Antibody Fv variants against a HigA family antidote protein

An aspartate stood out at this site, carrying its negative charge on a short loop between two helices. The target was a HigA family addiction module antidote protein from Alphaproteobacteria, possibly a single domain of it. All structures and binding effects here were predicted by computation, and none was measured in a laboratory.

Target sequence: MAIQLHSTFAVHPGAWLRDELVTPKDLSVTALAEALGVTRQAASNLLNGKAGVSAEMAIRFEKLFGVSADTLMRMQARHDLSKARAHEQDITVRPLAAA

Starting Fv: VH: EVQLQESGPSLVKPSQTLSLTCSVTGDSKKILEWSWIRKFPGNKLEYMGYILYDGRTNYHPSLKSRISITRDTSKNQHYLQLSSVTTEDTATYYCANGLLSYWGEGTLVTVSA VL: DIVLTQSPATLSVTPGDSVSLSCRASQSVSNYLHWYQQKSHESPRLLIKYASTRASGIPSRFSGSGSGTDFTLSINSVETEDFGMYFCQQDLSSPFTFGGGTKLEIK

Modelled complex:
Amino acid sequence: MAIQLHSTFAVHPGAWLRDELVTPKDLSVTALAEALGVTRQAASNLLNGKAGVSAEMAIRFEKLFGVSADTLMRMQARHDLSKARAHEQDITVRPLAAA
Amino acid sequence: EVQLQESGPSLVKPSQTLSLTCSVTGDSKKILEWSWIRKFPGNKLEYMGYILYDGRTNYHPSLKSRISITRDTSKNQHYLQLSSVTTEDTATYYCANGLLSYWGEGTLVTVSA
Amino acid sequence: DIVLTQSPATLSVTPGDSVSLSCRASQSVSNYLHWYQQKSHESPRLLIKYASTRASGIPSRFSGSGSGTDFTLSINSVETEDFGMYFCQQDLSSPFTFGGGTKLEIK
Repeated sequence: MAIQLHSTFAVHPGAWLRDELVTPKDLSVTALAEALGVTRQAASNLLNGKAGVSAEMAIRFEKLFGVSADTLMRMQARHDLSKARAHEQDITVRPLAAA
Repeated sequence: EVQLQESGPSLVKPSQTLSLTCSVTGDSKKILEWSWIRKFPGNKLEYMGYILYDGRTNYHPSLKSRISITRDTSKNQHYLQLSSVTTEDTATYYCANGLLSYWGEGTLVTVSA
Repeated sequence: DIVLTQSPATLSVTPGDSVSLSCRASQSVSNYLHWYQQKSHESPRLLIKYASTRASGIPSRFSGSGSGTDFTLSINSVETEDFGMYFCQQDLSSPFTFGGGTKLEIK
């Protein structure tokens, strides 16, 4: 299964995990949580985009589905950066160089 | 595509054990969760429980003392056992995948003296 | 247990009418609410998954909306093959539960 790491828009990692890994295996969120060894709330929050993928969670998905934890962490970083750039004007920093 | 078919006796006496088989065909090895559901007279549906790819189960609390869901991966079959049945267990029994997007045809089981 | 209350219990319509079916959960199920159709002598058929996503092969006249506790299945321009029972189901919290159903019947 291919992932789109090169898109001009960051993919939400939880939605990607749900649509590309969880749903094709027909796991309910309760059964997914059991298989991953996490709480149902943690699994649900991740798949619905209310929480990001942590490094530990990335490893849990790698063990269960075989997806690269490195790839998941890059997706999370891209998503976080895209979200921050949406309100970039609220981040006030003066450049160091004035030359 | 996945196809499911329930089989087993259609008549069971009170106090006996209801035993059903779900036979799965098609591209089933990508699927990690399998469920049993029953429909009572009057169109009431009850989710009974599931079994995972590694044998772990989750049962409806009201059934946990009487229900057993097991599997035989070499035969591509899943099994339901419900012990100590009463007439209140009369229902159409379905097997399904974990997301309930594939359902078997259902089998009516009547519990009668 | 999360109770799903469907209303109305019966909905009588003429083909061509547009209808809405309600499902209310006793506590939040987020978007883990799914809709099924069951016609006489058939197995249930998944219509809508995750509150608003049509399952494969489901006509566009079916749509779902809502999140949390209040959910709606809409059928635009009911066709004769749409008559039957409709159930909502949640799989966020064990035990997974179904609503009591809405019967869609010809007027």

Numbering is sequential along each chain. H: and L: mark the binder's heavy and light chains, and unprefixed residues belong to the target. At the start, heavy-chain loops covered that aspartate, Asp26, and reached across to Glu34, while the light chain faced Thr30, Arg40 and Asn48.

1. With H:leucine 32 to phenylalanine and H:arginine 56 to histidine, the binder was predicted to bind far less avidly. H:Leu32, in CDR-H1, had rested against Lys25 and Leu27 and made a backbone hydrogen bond with Lys25, while H:Arg56, in CDR-H2, had bonded to the Glu34 backbone. The variant could not be placed reliably. Either a bulkier ring or a shorter reach could have been responsible.

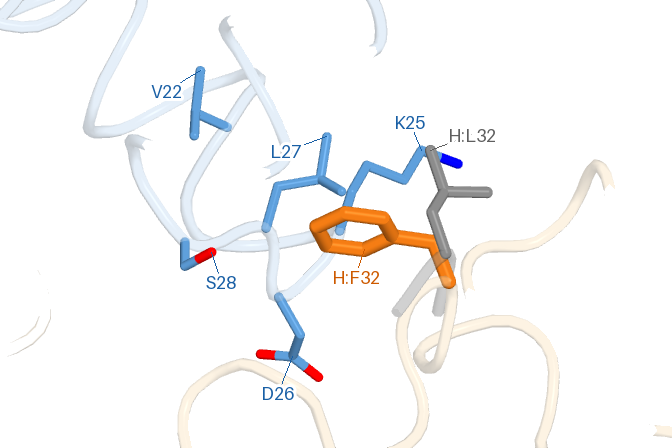
H:leucine 32 to phenylalanine near Lys25 and Leu27, overlaid on the earlier pose, with the old side chain gray, the new one orange and target residues blue. Dashes in these pictures mark polar contacts in a single prediction; the text follows the consensus of the predictions, so the two can differ.

2. Assuming the binder acquired H:tyrosine 50 to lysine, the complex was expected to be much less stable. This CDR-H2 tyrosine had covered Ala31 and hydrogen-bonded to Glu34. No dependable binding mode emerged for lysine, suggesting that a positive charge near Glu34 could not replace the ring.

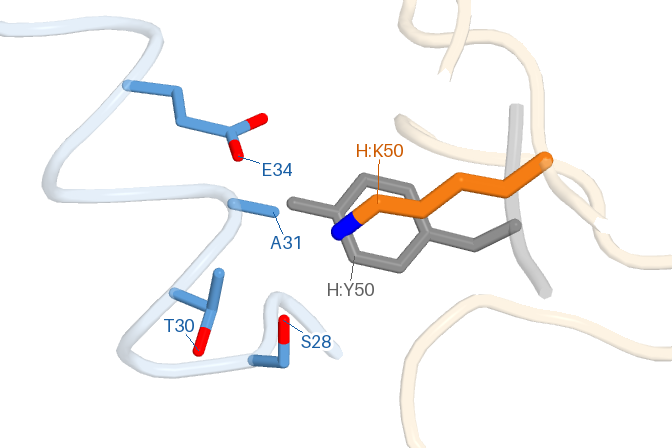
H:tyrosine 50 to lysine beside Ala31 and Glu34.

3. With H:glycine 98 to leucine, predicted binding weakened sharply. The glycine, in CDR-H3, had only grazed Asp26 and Ser28, and the variant's placement was uncertain. There may have been no room for a side chain, or the loop may have needed glycine's flexibility.

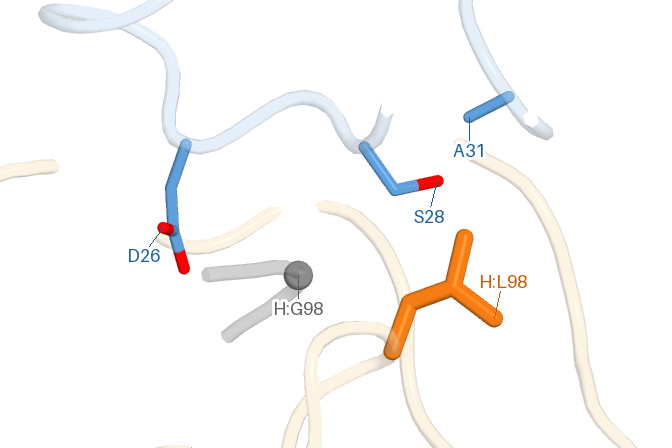
H:glycine 98 to leucine near Asp26 and Ser28.

4. As I read the prediction, H:isoleucine 31 to serine was a gain for binding. The CDR-H1 isoleucine had simply leaned on Asp26, whereas serine kept the contact and added a hydrogen bond. A hydroxyl probably suited the carboxylate better than a hydrocarbon did. This variant became the running best.

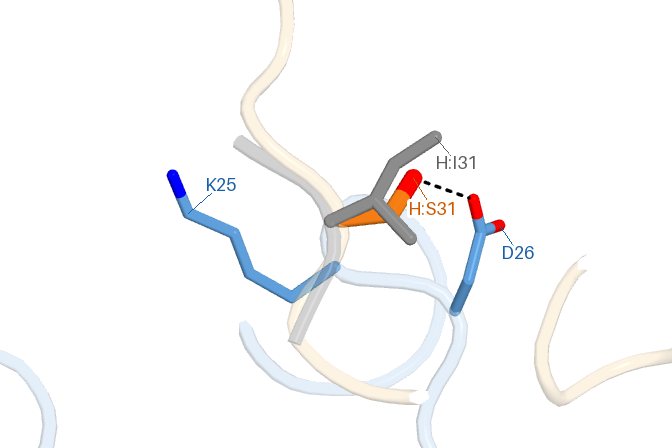
H:isoleucine 31 to serine beside Lys25 and Asp26.

5. With H:asparagine 97 to arginine, the model suggested a less avid binder. In CDR-H3, a hydrogen bond to Asp26 became a salt bridge, and H:Leu99 and H:Ser101 also bonded to that aspartate. However, H:Ser31 lost its hold on Asp26, and H:Leu32, now touching Phe65, lost its backbone bond to Lys25. Accommodating the long side chain apparently cost more than the charge pair returned.

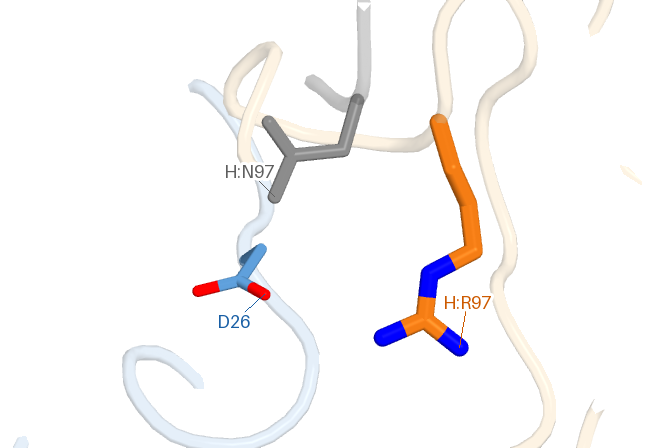
H:asparagine 97 to arginine beside Asp26.

6. Given H:leucine 99 to tryptophan, the complex was computed to be far less stable. The CDR-H3 leucine had nestled against Thr23, Asp26 and Leu27. Tryptophan yielded no trustworthy pose, perhaps because its rigid indole was too large for that space.

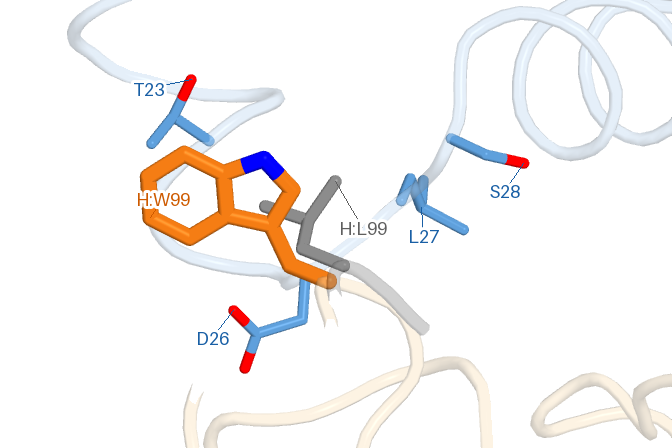
H:leucine 99 to tryptophan near Thr23, Asp26 and Leu27.

7. With H:leucine 52 to phenylalanine, modelled binding fell steeply. The leucine had lain against Glu34 from CDR-H2. The variant's position on the target was unresolved, so a poor fit of the ring against that helix was only a plausible explanation.

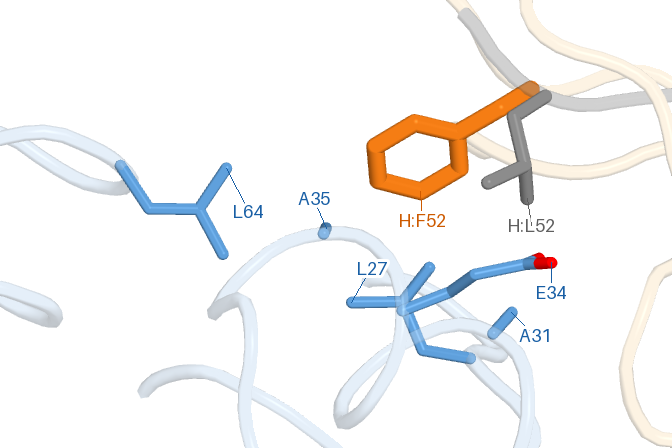
H:leucine 52 to phenylalanine near Ala31, Glu34 and Ala35.

8. Together, H:tyrosine 53 to lysine and L:serine 30 to alanine amounted to a predicted loss for binding. The CDR-H2 tyrosine had rested on Leu64, and the CDR-L1 serine had brushed Asn48. Neither replacement kept a steady contact, and H:Leu52 slipped off Glu34. Losing the ring's hydrophobic contact seemed the likelier cause, but the mutations were not tested separately.

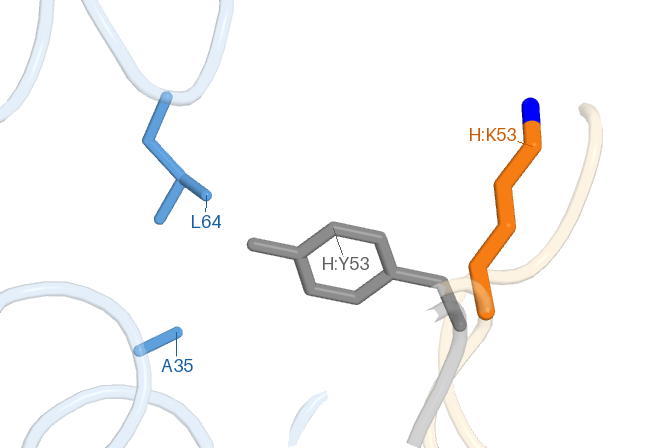
H:tyrosine 53 to lysine near Ala35 and Leu64.

9. With H:leucine 52 to valine, the binder was expected to bind less avidly. Valine left Glu34 and only skimmed Leu27 and Ala31. Elsewhere, H:Glu33 lost contact with Ala31, and the hydrogen bonds from L:Asn31 to Asn48 and L:Tyr32 to Ser44 disappeared. Since larger and smaller replacements both fared worse, leucine's size and shape probably mattered.

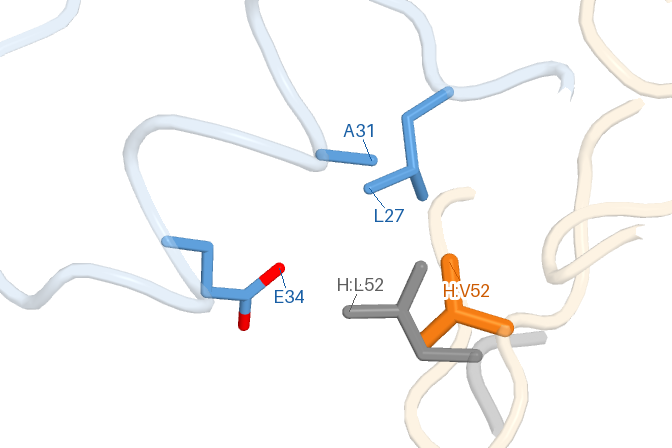
H:leucine 52 to valine near Leu27, Ala31 and Glu34.

10. Once the binder acquired L:tyrosine 50 to phenylalanine and L:leucine 92 to tyrosine, the complex was predicted to be more stable. L:Phe50, in CDR-L2, grazed Thr23 as its predecessor had. L:Tyr92, in CDR-L3, kept the backbone bond to Thr30 and still lay against Arg40, though without the backbone bond to it. H:Glu33 lost contact with Ala31, as did H:Leu52 with Glu34. An aromatic ring can pair well with arginine, but the contacts did not explain the gain or single out either mutation. Both entered the running best.

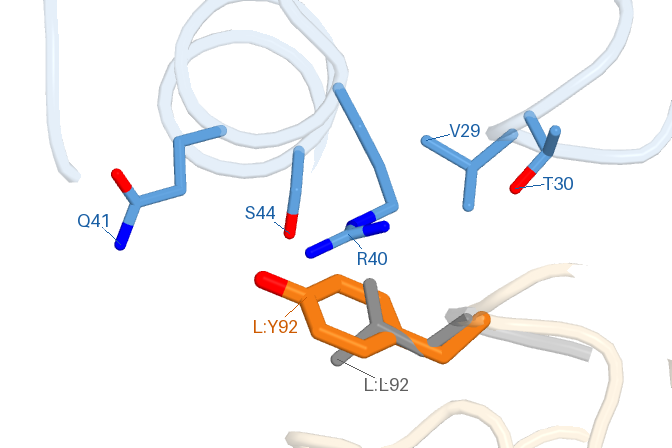
L:leucine 92 to tyrosine beside Thr30, Arg40 and Gln41.

11. With L:serine 30 to asparagine, computed binding held about steady. Serine had made only glancing contact with Ser44 and Asn48, while asparagine hydrogen-bonded to Ser44. Such a peripheral bond may merely have replaced one with water. The running best kept serine.

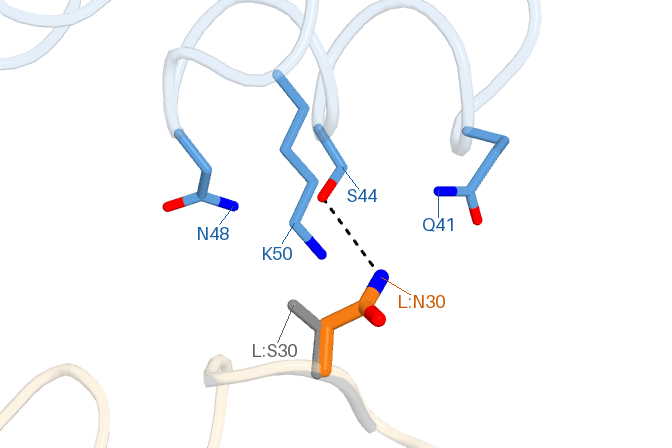
L:serine 30 to asparagine near Ser44 and Asn48.

12. To my eye, H:leucine 99 to glutamine was a non-event for predicted binding. Glutamine retained the contacts with Thr23, Asp26 and Leu27, adding a backbone bond with Asp26 and a hydrogen bond to the Leu27 backbone. H:Lys29 also met Pro24. Taken with the tryptophan result, this suggested that size mattered more here than polarity. Leucine stayed.

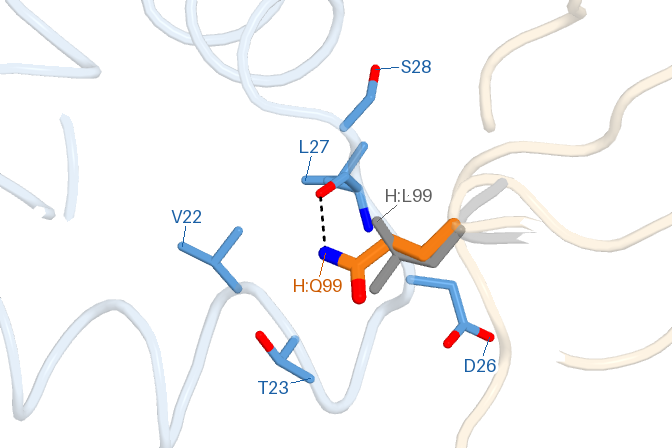
H:leucine 99 to glutamine beside Thr23, Asp26 and Leu27.

13. With H:glutamate 33 to glutamine, the binder was predicted to bind more avidly. This CDR-H1 position kept its hydrogen bonds to the side chain and backbone of Ser28. New contacts joined H:Leu52 to Ala31, H:Tyr53 to Ala35 and H:Leu99 to Ser28. Removing a negative charge from a surface facing Asp26 and Glu34 probably let the loops settle closer. This variant became the running best.

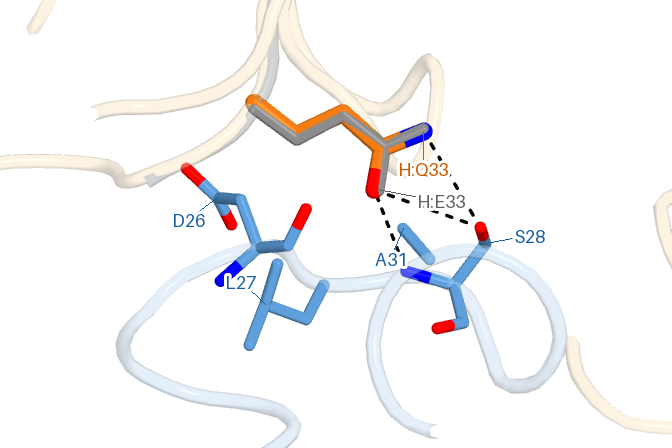
H:glutamate 33 to glutamine near Asp26, Ser28 and Ala31.

14. Assuming L:tyrosine 32 to glutamine, the modelled complex was much less stable. The CDR-L1 tyrosine had lain against Val29 and Ser44 and hydrogen-bonded to Ser44 and Asn48. No convincing arrangement was found with glutamine, which could offer hydrogen bonds but presumably lacked the ring's reach and broad face.

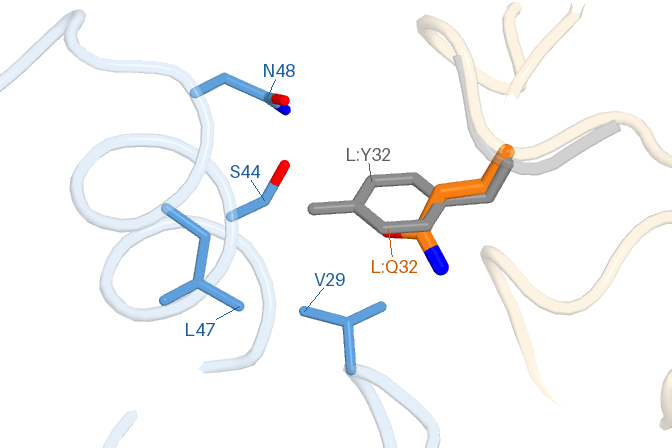
L:tyrosine 32 to glutamine near Val29, Ser44 and Asn48, overlaid on the earlier pose.

15. With H:tyrosine 53 to phenylalanine and L:serine 30 to glutamate, predicted binding was essentially unchanged. Phenylalanine covered Ala35 and Leu64 as tyrosine had, suggesting that the hydroxyl was dispensable. Glutamate replaced serine's faint contacts with hydrogen bonds to Gln41 and Ser44. Opposing effects could have cancelled, and neither mutation was kept.

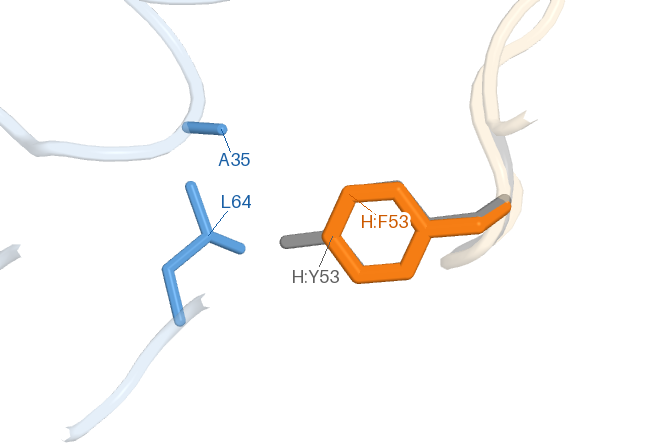
H:tyrosine 53 to phenylalanine beside Ala35 and Leu64.

16. In my reading, L:aspartate 91 to valine was a large predicted loss for binding. The CDR-L3 aspartate had sat against Ser28, whereas valine made no lasting target contact. The contacts of H:Leu52 with Ala31, H:Tyr53 with Ala35 and H:Leu99 with Ser28 also vanished. The aspartate may therefore have helped position the heavy-chain loops.

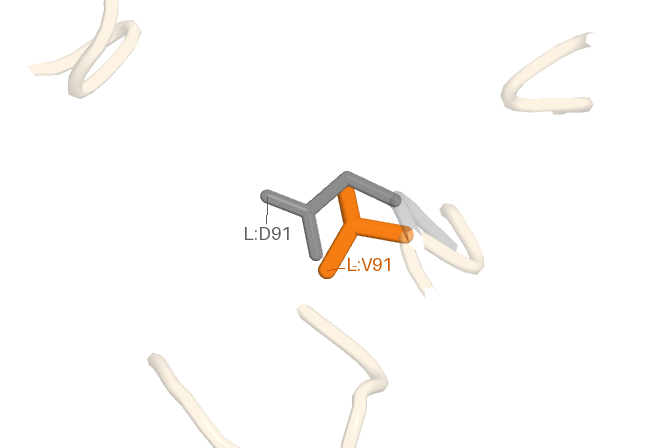
L:aspartate 91 to valine, with the old binder overlaid on the new pose and no target residue near enough to draw.

The best design overall was variant 13, which carried H:Ser31, H:Gln33, L:Phe50 and L:Tyr92. It was predicted to bind far better than the starting Fv, and its interface was modelled with confidence. In that model, L:Tyr92 also hydrogen-bonded to Gln41, and L:Ser93 to Arg40.

Final Fv: VH: EVQLQESGPSLVKPSQTLSLTCSVTGDSKKSLQWSWIRKFPGNKLEYMGYILYDGRTNYHPSLKSRISITRDTSKNQHYLQLSSVTTEDTATYYCANGLLSYWGEGTLVTVSA VL: DIVLTQSPATLSVTPGDSVSLSCRASQSVSNYLHWYQQKSHESPRLLIKFASTRASGIPSRFSGSGSGTDFTLSINSVETEDFGMYFCQQDYSSPFTFGGGTKLEIK

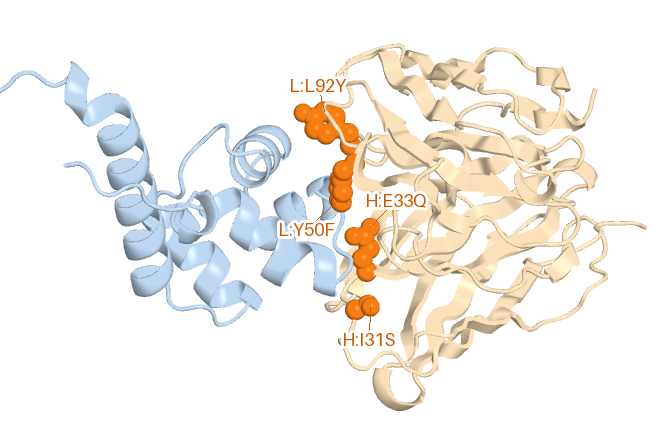
The whole final complex, with the target pale blue, the binder pale orange and the side chains that differ from the start as orange spheres.

The predictions favored compact, neutral hydrogen-bonding partners for the loop from Asp26 to Ser28: H:Ser31 and H:Asn97 at Asp26, and H:Gln33 at Ser28. Nearby, they favored glycine at H:98, leucine or glutamine at H:99, and aspartate at L:91. H:Leu32 supplied backbone bonding to Lys25 and H:Arg56 reached Glu34, though these were changed only together.

On the flanking helices, the models preferred H:Tyr50 and H:Leu52 over Ala31, an aromatic ring at H:53 against Ala35 and Leu64, and L:Tyr32 across Val29, Ser44 and Asn48. L:Tyr92 beside Arg40 was supported only in combination with L:Phe50, and extra hydrogen bonds from L:30 brought no evident benefit. The predictions argued against adding bulk in CDR-H3, resizing H:Leu52, replacing contacting tyrosines with flexible polar side chains, and introducing a positive charge simply because an acidic target residue lay nearby.